The target was a bacterial DUF3052 domain-containing protein.

Target sequence: MLDALAKKLQIKPESRVLVLDAPDGYTDGLAPLPEGAVLSTTAKGTFDVVHLFVREAKDLAKKAPRALAAVREGGVLWISYPKKSSGVKTDITRDHGWDVVEEAGWGPVSQVSIDDTWSALRWKPEATVTRKAGSKVAPDTRATTTKSSSA

Starting minibinder: SNYTEEEFEEYFDDSFDDDTVEDVRKRLRKRGIHLSVKELRRLMKEALREFLEEYGLDLDEEIMFTIEQLAYVVRFLYEEYLNQ

Structure prediction before any mutation:
Amino acid sequence: MLDALAKKLQIKPESRVLVLDAPDGYTDGLAPLPEGAVLSTTAKGTFDVVHLFVREAKDLAKKAPRALAAVREGGVLWISYPKKSSGVKTDITRDHGWDVVEEAGWGPVSQVSIDDTWSALRWKPEATVTRKAGSKVAPDTRATTTKSSSA
Amino acid sequence: SNYTEEEFEEYFDDSFDDDTVEDVRKRLRKRGIHLSVKELRRLMKEALREFLEEYGLDLDEEIMFTIEQLAYVVRFLYEEYLNQ
Repeated sequence: MLDALAKKLQIKPESRVLVLDAPDGYTDGLAPLPEGAVLSTTAKGTFDVVHLFVREAKDLAKKAPRALAAVREGGVLWISYPKKSSGVKTDITRDHGWDVVEEAGWGPVSQVSIDDTWSALRWKPEATVTRKAGSKVAPDTRATTTKSSSA
Repeated sequence: SNYTEEEFEEYFDDSFDDDTVEDVRKRLRKRGIHLSVKELRRLMKEALREFLEEYGLDLDEEIMFTIEQLAYVVRFLYEEYLNQ
């Protein structure tokens, strides 16, 4: 459902949305937006929601700085990459290919499916992210899954 | 809990797509653990439910696990299951 995708992407009424390098037809298929929301493909100013599409890590390295600069403080940043099942060549996975974003001080906080071709990761400044540790389900999770700077 | 089973299933499917599930399955196979997609999804859901309960989280929380983290948690639950 079109409404479901806008909701997944956290597009609110009256928000300014930037979509960068999306596949043909994506932005048309995203309409209608919530009341008063405005979509742009030109990074002039800052936006409540920014959604960048990339195919490979080298594309991400080139394009991420502009996307990061375009999202307002407290805004929503999505970066989409091809699913392995799509057959589109990529060196980006859920876990790998994100160094440029992580080195800029951002951390991944959720993933959603856009369609059969694209997944999207949501990113926040790492300093604002809470990472939980010490789960009763998996008491060793922190020891094996986080690079804690426990100095 | 503050959610229905249907709401949880939708959240899970949205956050952990088929590629994610298959990547975890592949990682577990490398460690000698052979789970069907159905069995793996069940364990991943149990892991997520336990995590939500432990920290008192609702379905509007943003939760991210890497493939390695998911594989580790599922292996832990699987081995615990075998010991019962």

All structures and effects on binding described here were predicted by computation, and none was measured in a laboratory.

The first design changed the starting binder by D13→N, E62→D and F65→W. In a binder loop, E62 had formed salt bridges with target R122 and K124 and touched Q10, V109 and S110, while the F65 backbone hydrogen-bonded to target R94. D13 had no steady contact. The edits were predicted to strengthen binding, and this design became the baseline. D62 gave up target Q10 and S110 but kept both salt bridges, W65 kept the backbone bond, and N13 stayed free. A shorter acid may hold the charge pairs with less flexibility, though its effect was not isolated.

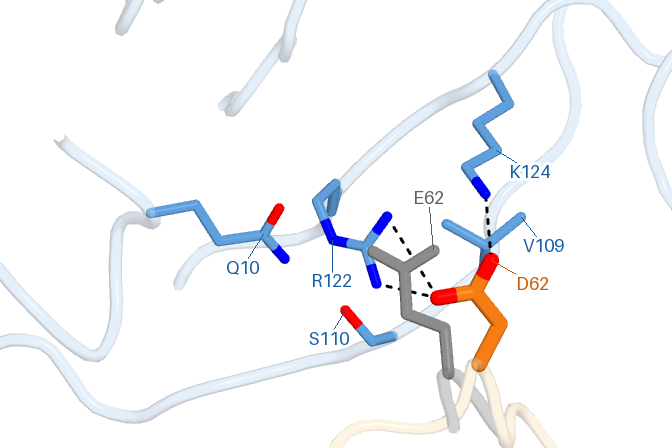
E62→D beside target V109, R122 and K124, with the old side chain gray, the new one orange and target residues blue. Dashes in these pictures mark polar contacts in a single prediction; the text follows the consensus of the predictions, so the two can differ.

Next came L57→I, W65→Y and I67→T. Loop residue L57 had no steady partner, W65 bonded to target R94, and I67 in helix 4 lay against target D95. The result was a predicted loss, and the baseline stayed. I57 reached target K132, Y65 met A138, and T67 added a hydrogen bond to D95, new contacts that did not explain the decline.

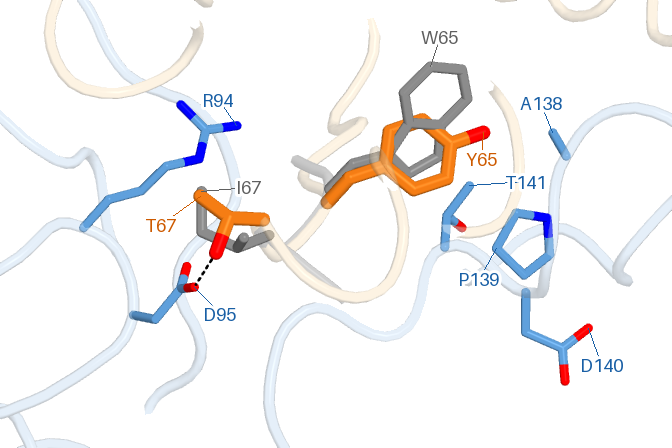
W65→Y and I67→T near target R94, D95 and A138.

The third design combined F16→L, D17→L and E54→Q. In the loop after helix 1, F16 had rested on target R94 and D17 had hydrogen-bonded to S119, while E54 in helix 3 bonded to the target K136 backbone. It was expected to be a weaker binder. Those interactions disappeared, and the packing of L17 against target Q111, V112 and S113 apparently did not compensate.

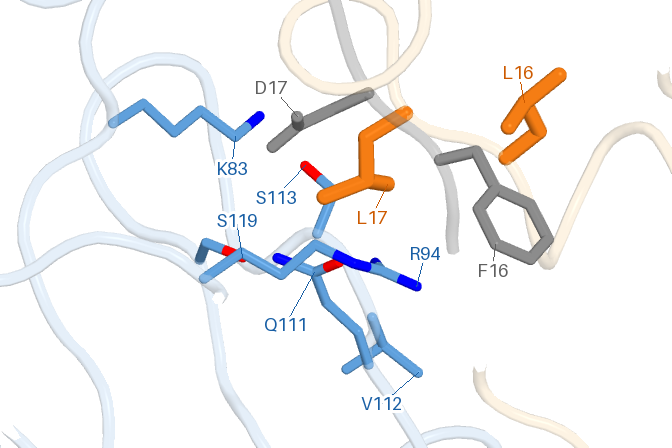
D17→L and F16→L among target R94, Q111, V112, S113 and S119.

M64→Q, W65→T and V73→F followed. Loop residue M64 had nestled among target R94, P108, V109, S110 and L121, with W65 bonded to R94 and V73 of helix 4 touching A138. The predicted loss was large. The binder shifted, and although T65 kept its bond and F73 added target V137, Q64 lost R94 and L121. A polar amide probably suited this largely nonpolar patch poorly.

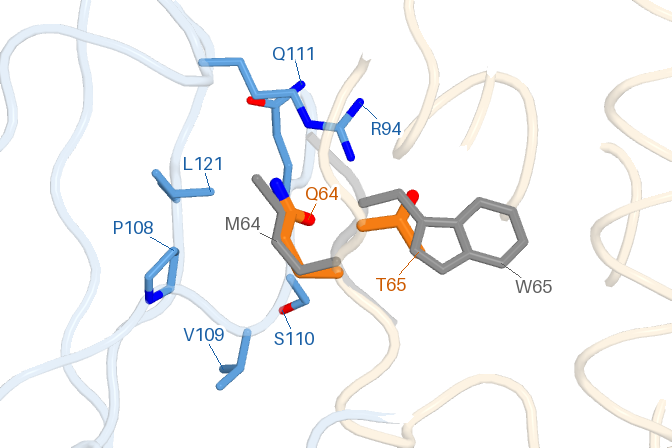
M64→Q and W65→T beside target R94, P108, V109 and L121.

Another design carried D62→R, I67→E and Y72→W. D62 had paired with target R122 and K124, I67 had touched D95, and Y72 in helix 4 had lain on A138 and D140. The set was predicted to be strongly deleterious. R62 found other contacts but lost both salt bridges, E67 placed an acid beside target D95, and W72 retained only A138. Mismatched charge at two sites was the likely cause.

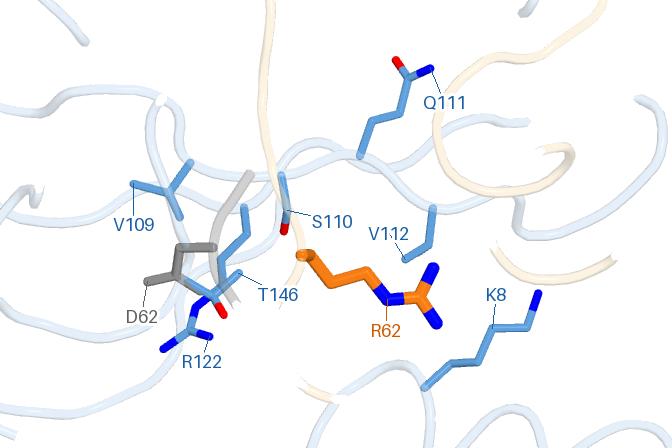
D62→R with target S110, V112, R122 and T146.

F51→V, M64→R and F76→M altered three hydrophobic contacts: F51 of helix 3 on target K132, M64 in the patch around L121, and F76 of helix 4 on V137 and P139. Binding was predicted to weaken greatly. In a shifted pose, V51 moved to target V137 and M76 disengaged. R64 formed a salt bridge with target E102 but kept only P108 of its former neighbors, suggesting that a charge pair could not replace the lost packing.

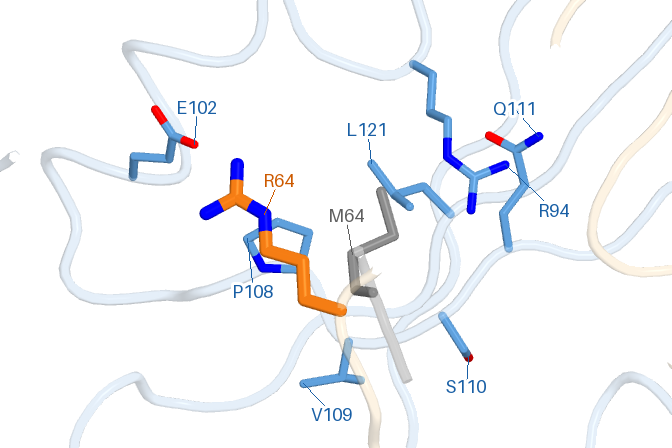
M64→R with target R94, E102, P108 and L121.

The seventh design made the edits D17→T, Q69→R and Y72→F. D17 had bonded to target S119, Y72 had contacted A138 and D140, and Q69 in helix 4 had no stable partner. A much weaker binder was expected. R69 hydrogen-bonded to the target backbone at A138 and D140, but T17 only grazed Q111 and S119, and F72 lost its hold. Packing on target R94 and D95 also thinned, so the losses plausibly outweighed the new bonds.

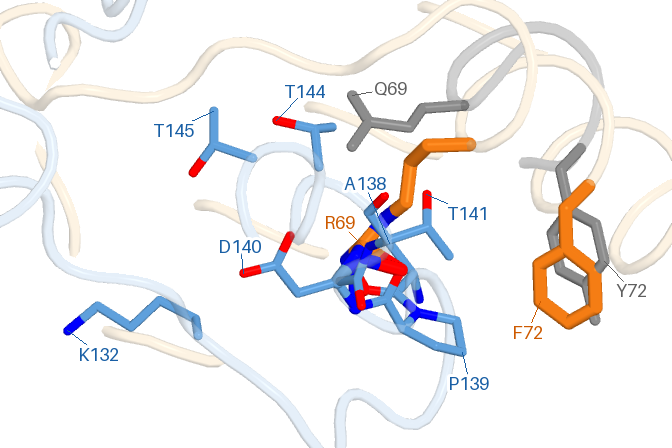
Q69→R and Y72→F along target A138, P139, D140 and T141.

Then came F51→Y, E61→S and the reversion W65→F. F51 had leaned on target K132, loop residue E61 had no steady contact, and the W65 backbone bonded to target R94. This gave a predicted gain, and all three edits entered the baseline. Y51 spanned target K132 and V137, F65 added A138 to its backbone bond, and S61 remained free. Broader aromatic packing may have helped, but no single edit could be credited.

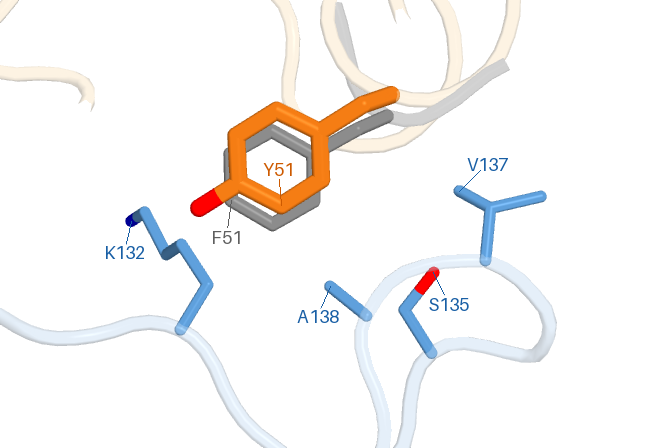
F51→Y beside target K132, S135, V137 and A138.

On that baseline, S15→A, D19→S and E50→Y were tried. S15 in helix 1 had bonded to target R94 and Q111, D19 in helix 2 to K84 and S85, and E50 in helix 3 had touched V137. The combination was predicted to be deleterious. A15 and Y50 kept the same partners, but S19 merely brushed target K84. Serine was probably too short to reproduce the hydrogen bonds of the carboxylate.

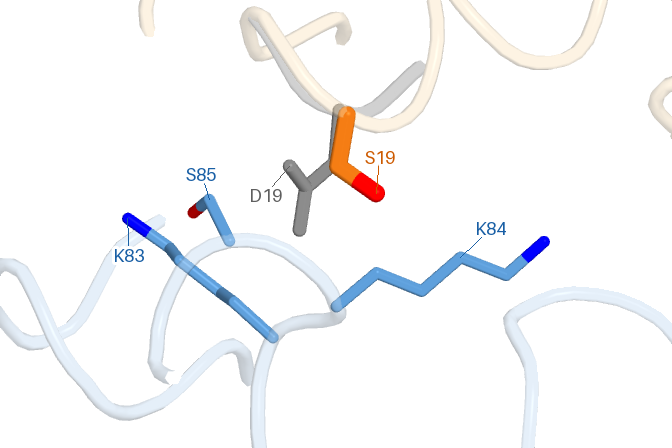
D19→S facing target K83, K84 and S85.

The tenth design joined E10→S and Y55→M to the reversion D62→E. E10 had no lasting contact, Y55 in helix 3 had touched target K132 and S135 and bonded to A133, and D62 had paired with R122 and K124. A large predicted loss followed. S10 stayed free and E62 kept the salt bridges while adding contacts, but M55 held only target K132, which binder Y51 released. Removing the ring at position 55 may have loosened this aromatic pair.

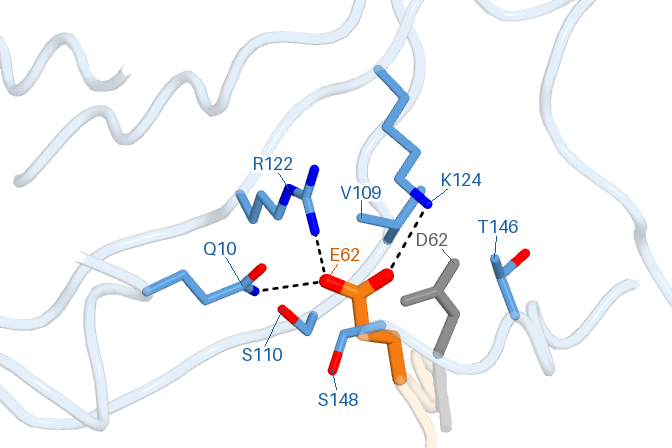
D62→E among target V109, R122, K124 and T146.

D62→R, M64→K and E68→L replaced the acid facing target R122 and K124, the methionine lying on P108 and L121, and a helix 4 residue that skimmed target D95. The edits were predicted to weaken binding sharply. No reliable binding arrangement emerged, so new contacts could not be assigned. Positive charges facing a basic site and a nonpolar patch were a plausible cause.

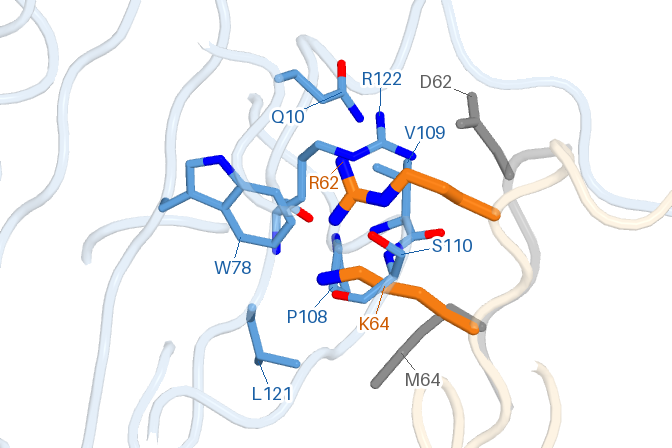
M64→K and D62→R laid onto the earlier design's pose, near target P108, L121 and R122.

The next edits were D14→L, D17→W and D23→E. D14 in helix 1 had made a salt bridge with target K8 and bonded to S113, D17 had bonded to S119, and D23 in helix 2 had paired with K84. This was expected to be a far weaker binder. E23 preserved its salt bridge, but L14 could not, and W17 traded its hydrogen bond for broad packing. With neighboring contacts to target K84 and R94 also gone, this region seemed to prefer small polar groups.

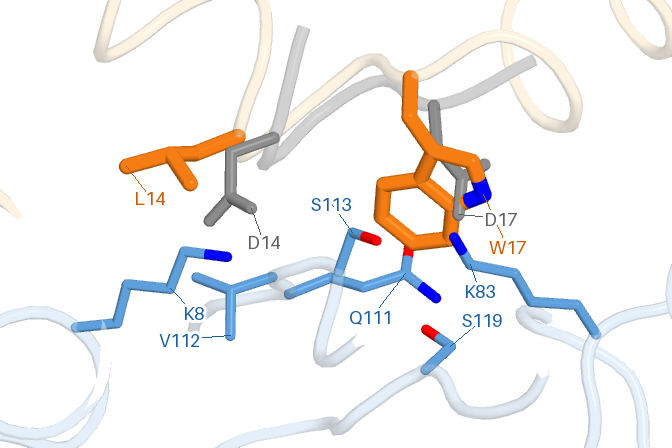
D14→L and D17→W near target K8, K83, S113 and S119.

E54→R, I63→F and V73→I were tested together. E54 had hydrogen-bonded to target S135, loop residue I63 had paired backbone to backbone with V109, and V73 had touched V137. The set was predicted to be neutral and was not carried forward. The binder shifted, R54 lost contact, and I73 moved to target P139. F63 kept the V109 bond, presumably because a main-chain interaction can tolerate a different side chain.

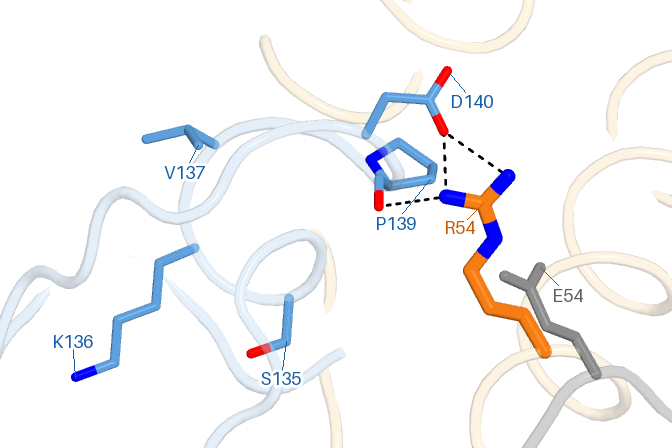
E54→R near target S135, K136 and V137.

The fourteenth design introduced E10→H, E50→W and M64→N. E10 had been unengaged, E50 had touched target V137, and M64 had covered the patch between R94 and L121. It was predicted to be highly deleterious. H10 stayed free, W50 met target R142 in an altered pose, and N64 kept only P108 and V109. Helix 3 also shed contacts. As with glutamine, a polar side chain at position 64 probably anchored the loop poorly.

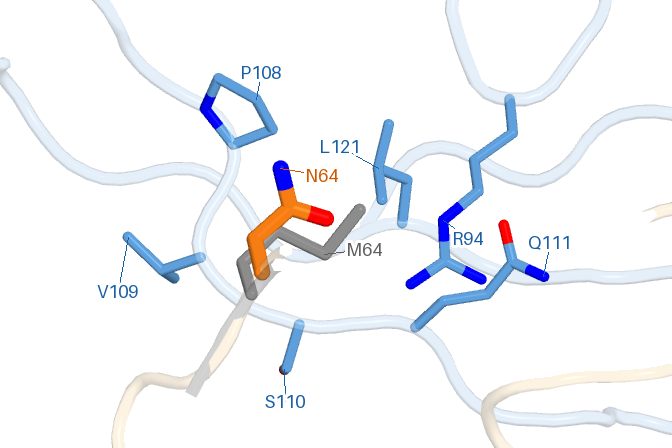
M64→N beside target R94, P108, V109 and L121.

S15→G, D17→N and F65→L came next. S15 had bonded to target R94 and Q111, D17 to S119, and F65 had bonded to R94 while touching A138. Binding was predicted to weaken. N17 preserved its hydrogen bond, whereas G15 lost target Q111 and L65 lost A138. Those losses, perhaps with the added flexibility of glycine, were likelier causes than the amide.

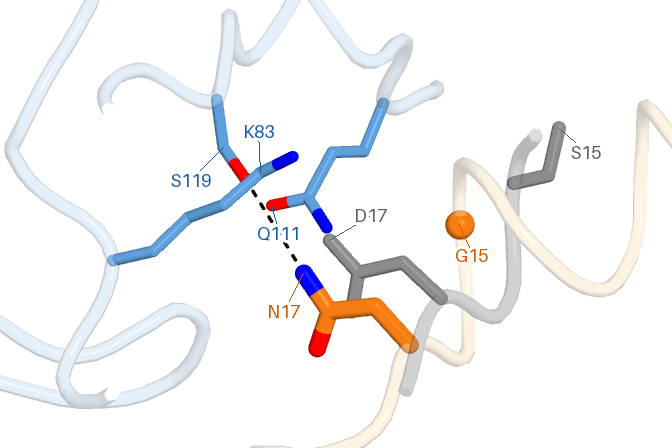
D17→N and S15→G with target K83, Q111 and S119.

Another design combined T20→I, M64→F and F65→S. T20 in helix 2 had touched target R94 and bonded to Q111, M64 had occupied the L121 patch, and F65 had reached A138. The outcome was a predicted loss. F64 kept all of methionine's partners except target S110, but I20 lost Q111, S65 lost A138, and binder D17 released S119. The penalty may therefore have arisen outside position 64.

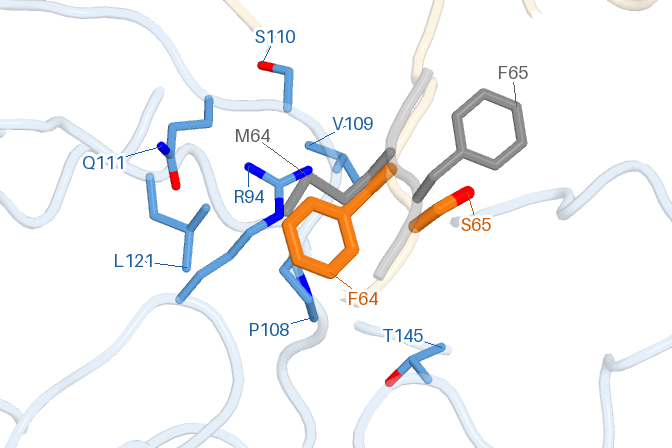
M64→F and F65→S near target R94, P108, S110 and L121.

The edits D17→N, Y55→F and M64→W followed. D17 had bonded to target S119, Y55 had engaged K132, A133 and S135, and M64 had sat among R94, P108, V109, S110 and L121. They were predicted to be beneficial and joined the baseline. W64 retained all of methionine's partners, N17 kept its bond, and F55 lay on target K132 and A138, giving up A133 and S135. The large indole may have filled the patch more fully, although its share of the gain was not isolated.

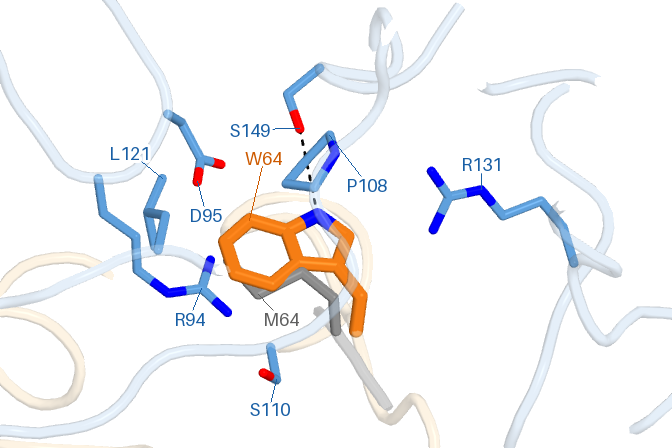
M64→W among target R94, P108, S110 and L121.

This baseline then received D19→E, I67→W and Y72→I. D19 had bonded to the target K84 backbone, I67 had packed against R94 and D95, and Y72 had covered P139, A143 and T144. A much weaker binder was expected. E19 touched target K84 and T93 without the hydrogen bond, W67 lost R94 and its backbone bond to D95, and I72 kept only P139. Binder D23 also lost its salt bridge. Side-chain size seemed to matter at these sites.

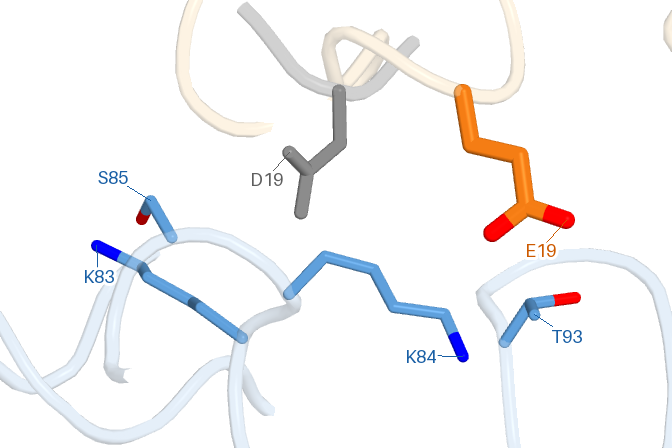
D19→E beside target K83, K84, S85 and T93.

T20→S, T66→S and F76→K changed lighter contacts. T20 had rested on target R94, loop residue T66 had grazed R94 and D95, and F76 had just reached K136. The edits were predicted to weaken binding and were dropped. S20 now only brushed target R94, S66 behaved much like threonine, and K76 had no steady partner. Reduced packing, or a new positive charge near target K136, may have been responsible.

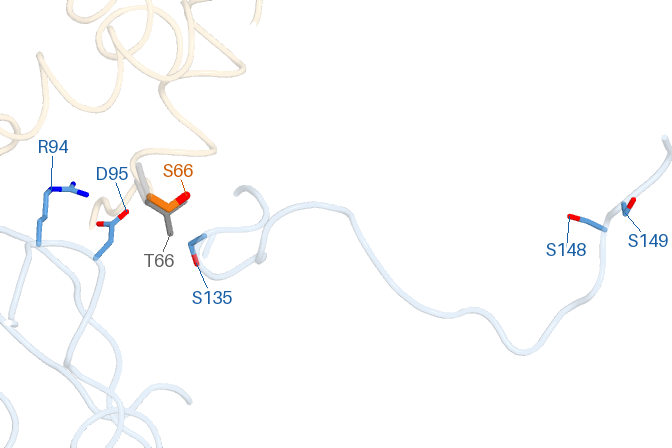
T66→S near target R94 and D95.

The best design overall was the seventeenth, which was expected to be a far stronger binder than the start. It carried D13→N, D17→N, F51→Y, Y55→F, E61→S, E62→D and M64→W, with position 65 restored to phenylalanine.

Final sequence: SNYTEEEFEEYFNDSFNDDTVEDVRKRLRKRGIHLSVKELRRLMKEALREYLEEFGLDLDSDIWFTIEQLAYVVRFLYEEYLNQ

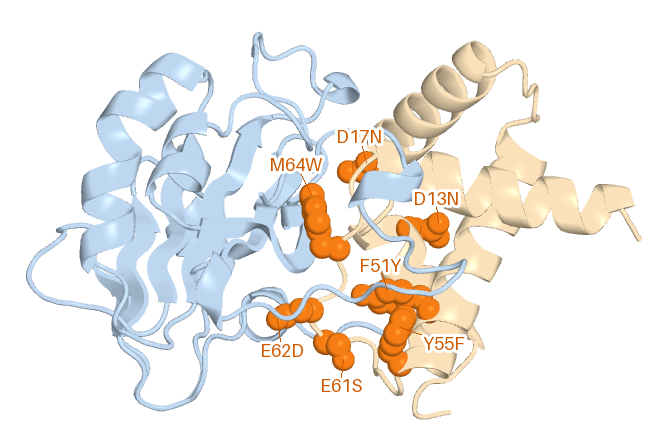
The whole final complex, with the target pale blue, the binder pale orange and side chains that differ from the start as orange spheres.

Because edits always came in groups, the preferences of individual positions remained inferences. The predictions most consistently favored a binder loop with a large hydrophobic residue at position 64, tryptophan in the best design, against target R94, P108, V109, S110 and L121. Beside it they favored an acid at 62, preferably aspartate, facing target R122 and K124. Backbone hydrogen bonds from binder positions 63, 65 and 67 to target V109, R94 and D95 framed this anchor, with phenylalanine or tryptophan at 65 and isoleucine at 67.

On one flank, the predictions favored compact polar binder residues: D14 and D23 for target K8 and K84, S15 for Q111, aspartate or asparagine at 17 for S119, D19 for the K84 backbone, and T20 against R94. On the other, they favored aromatic rings at binder positions 51 and 55 around target K132 and A138, and tyrosine at 72 near P139. Large predicted losses accompanied polar or charged residues at 64, arginine at 62, an acid or a bulky ring at 67, hydrophobic replacements at 14 and 17 together, loss of the ring at 55, and replacement of Y72. Added contacts often came with weaker predicted binding, especially where an existing salt bridge or hydrogen bond was given up.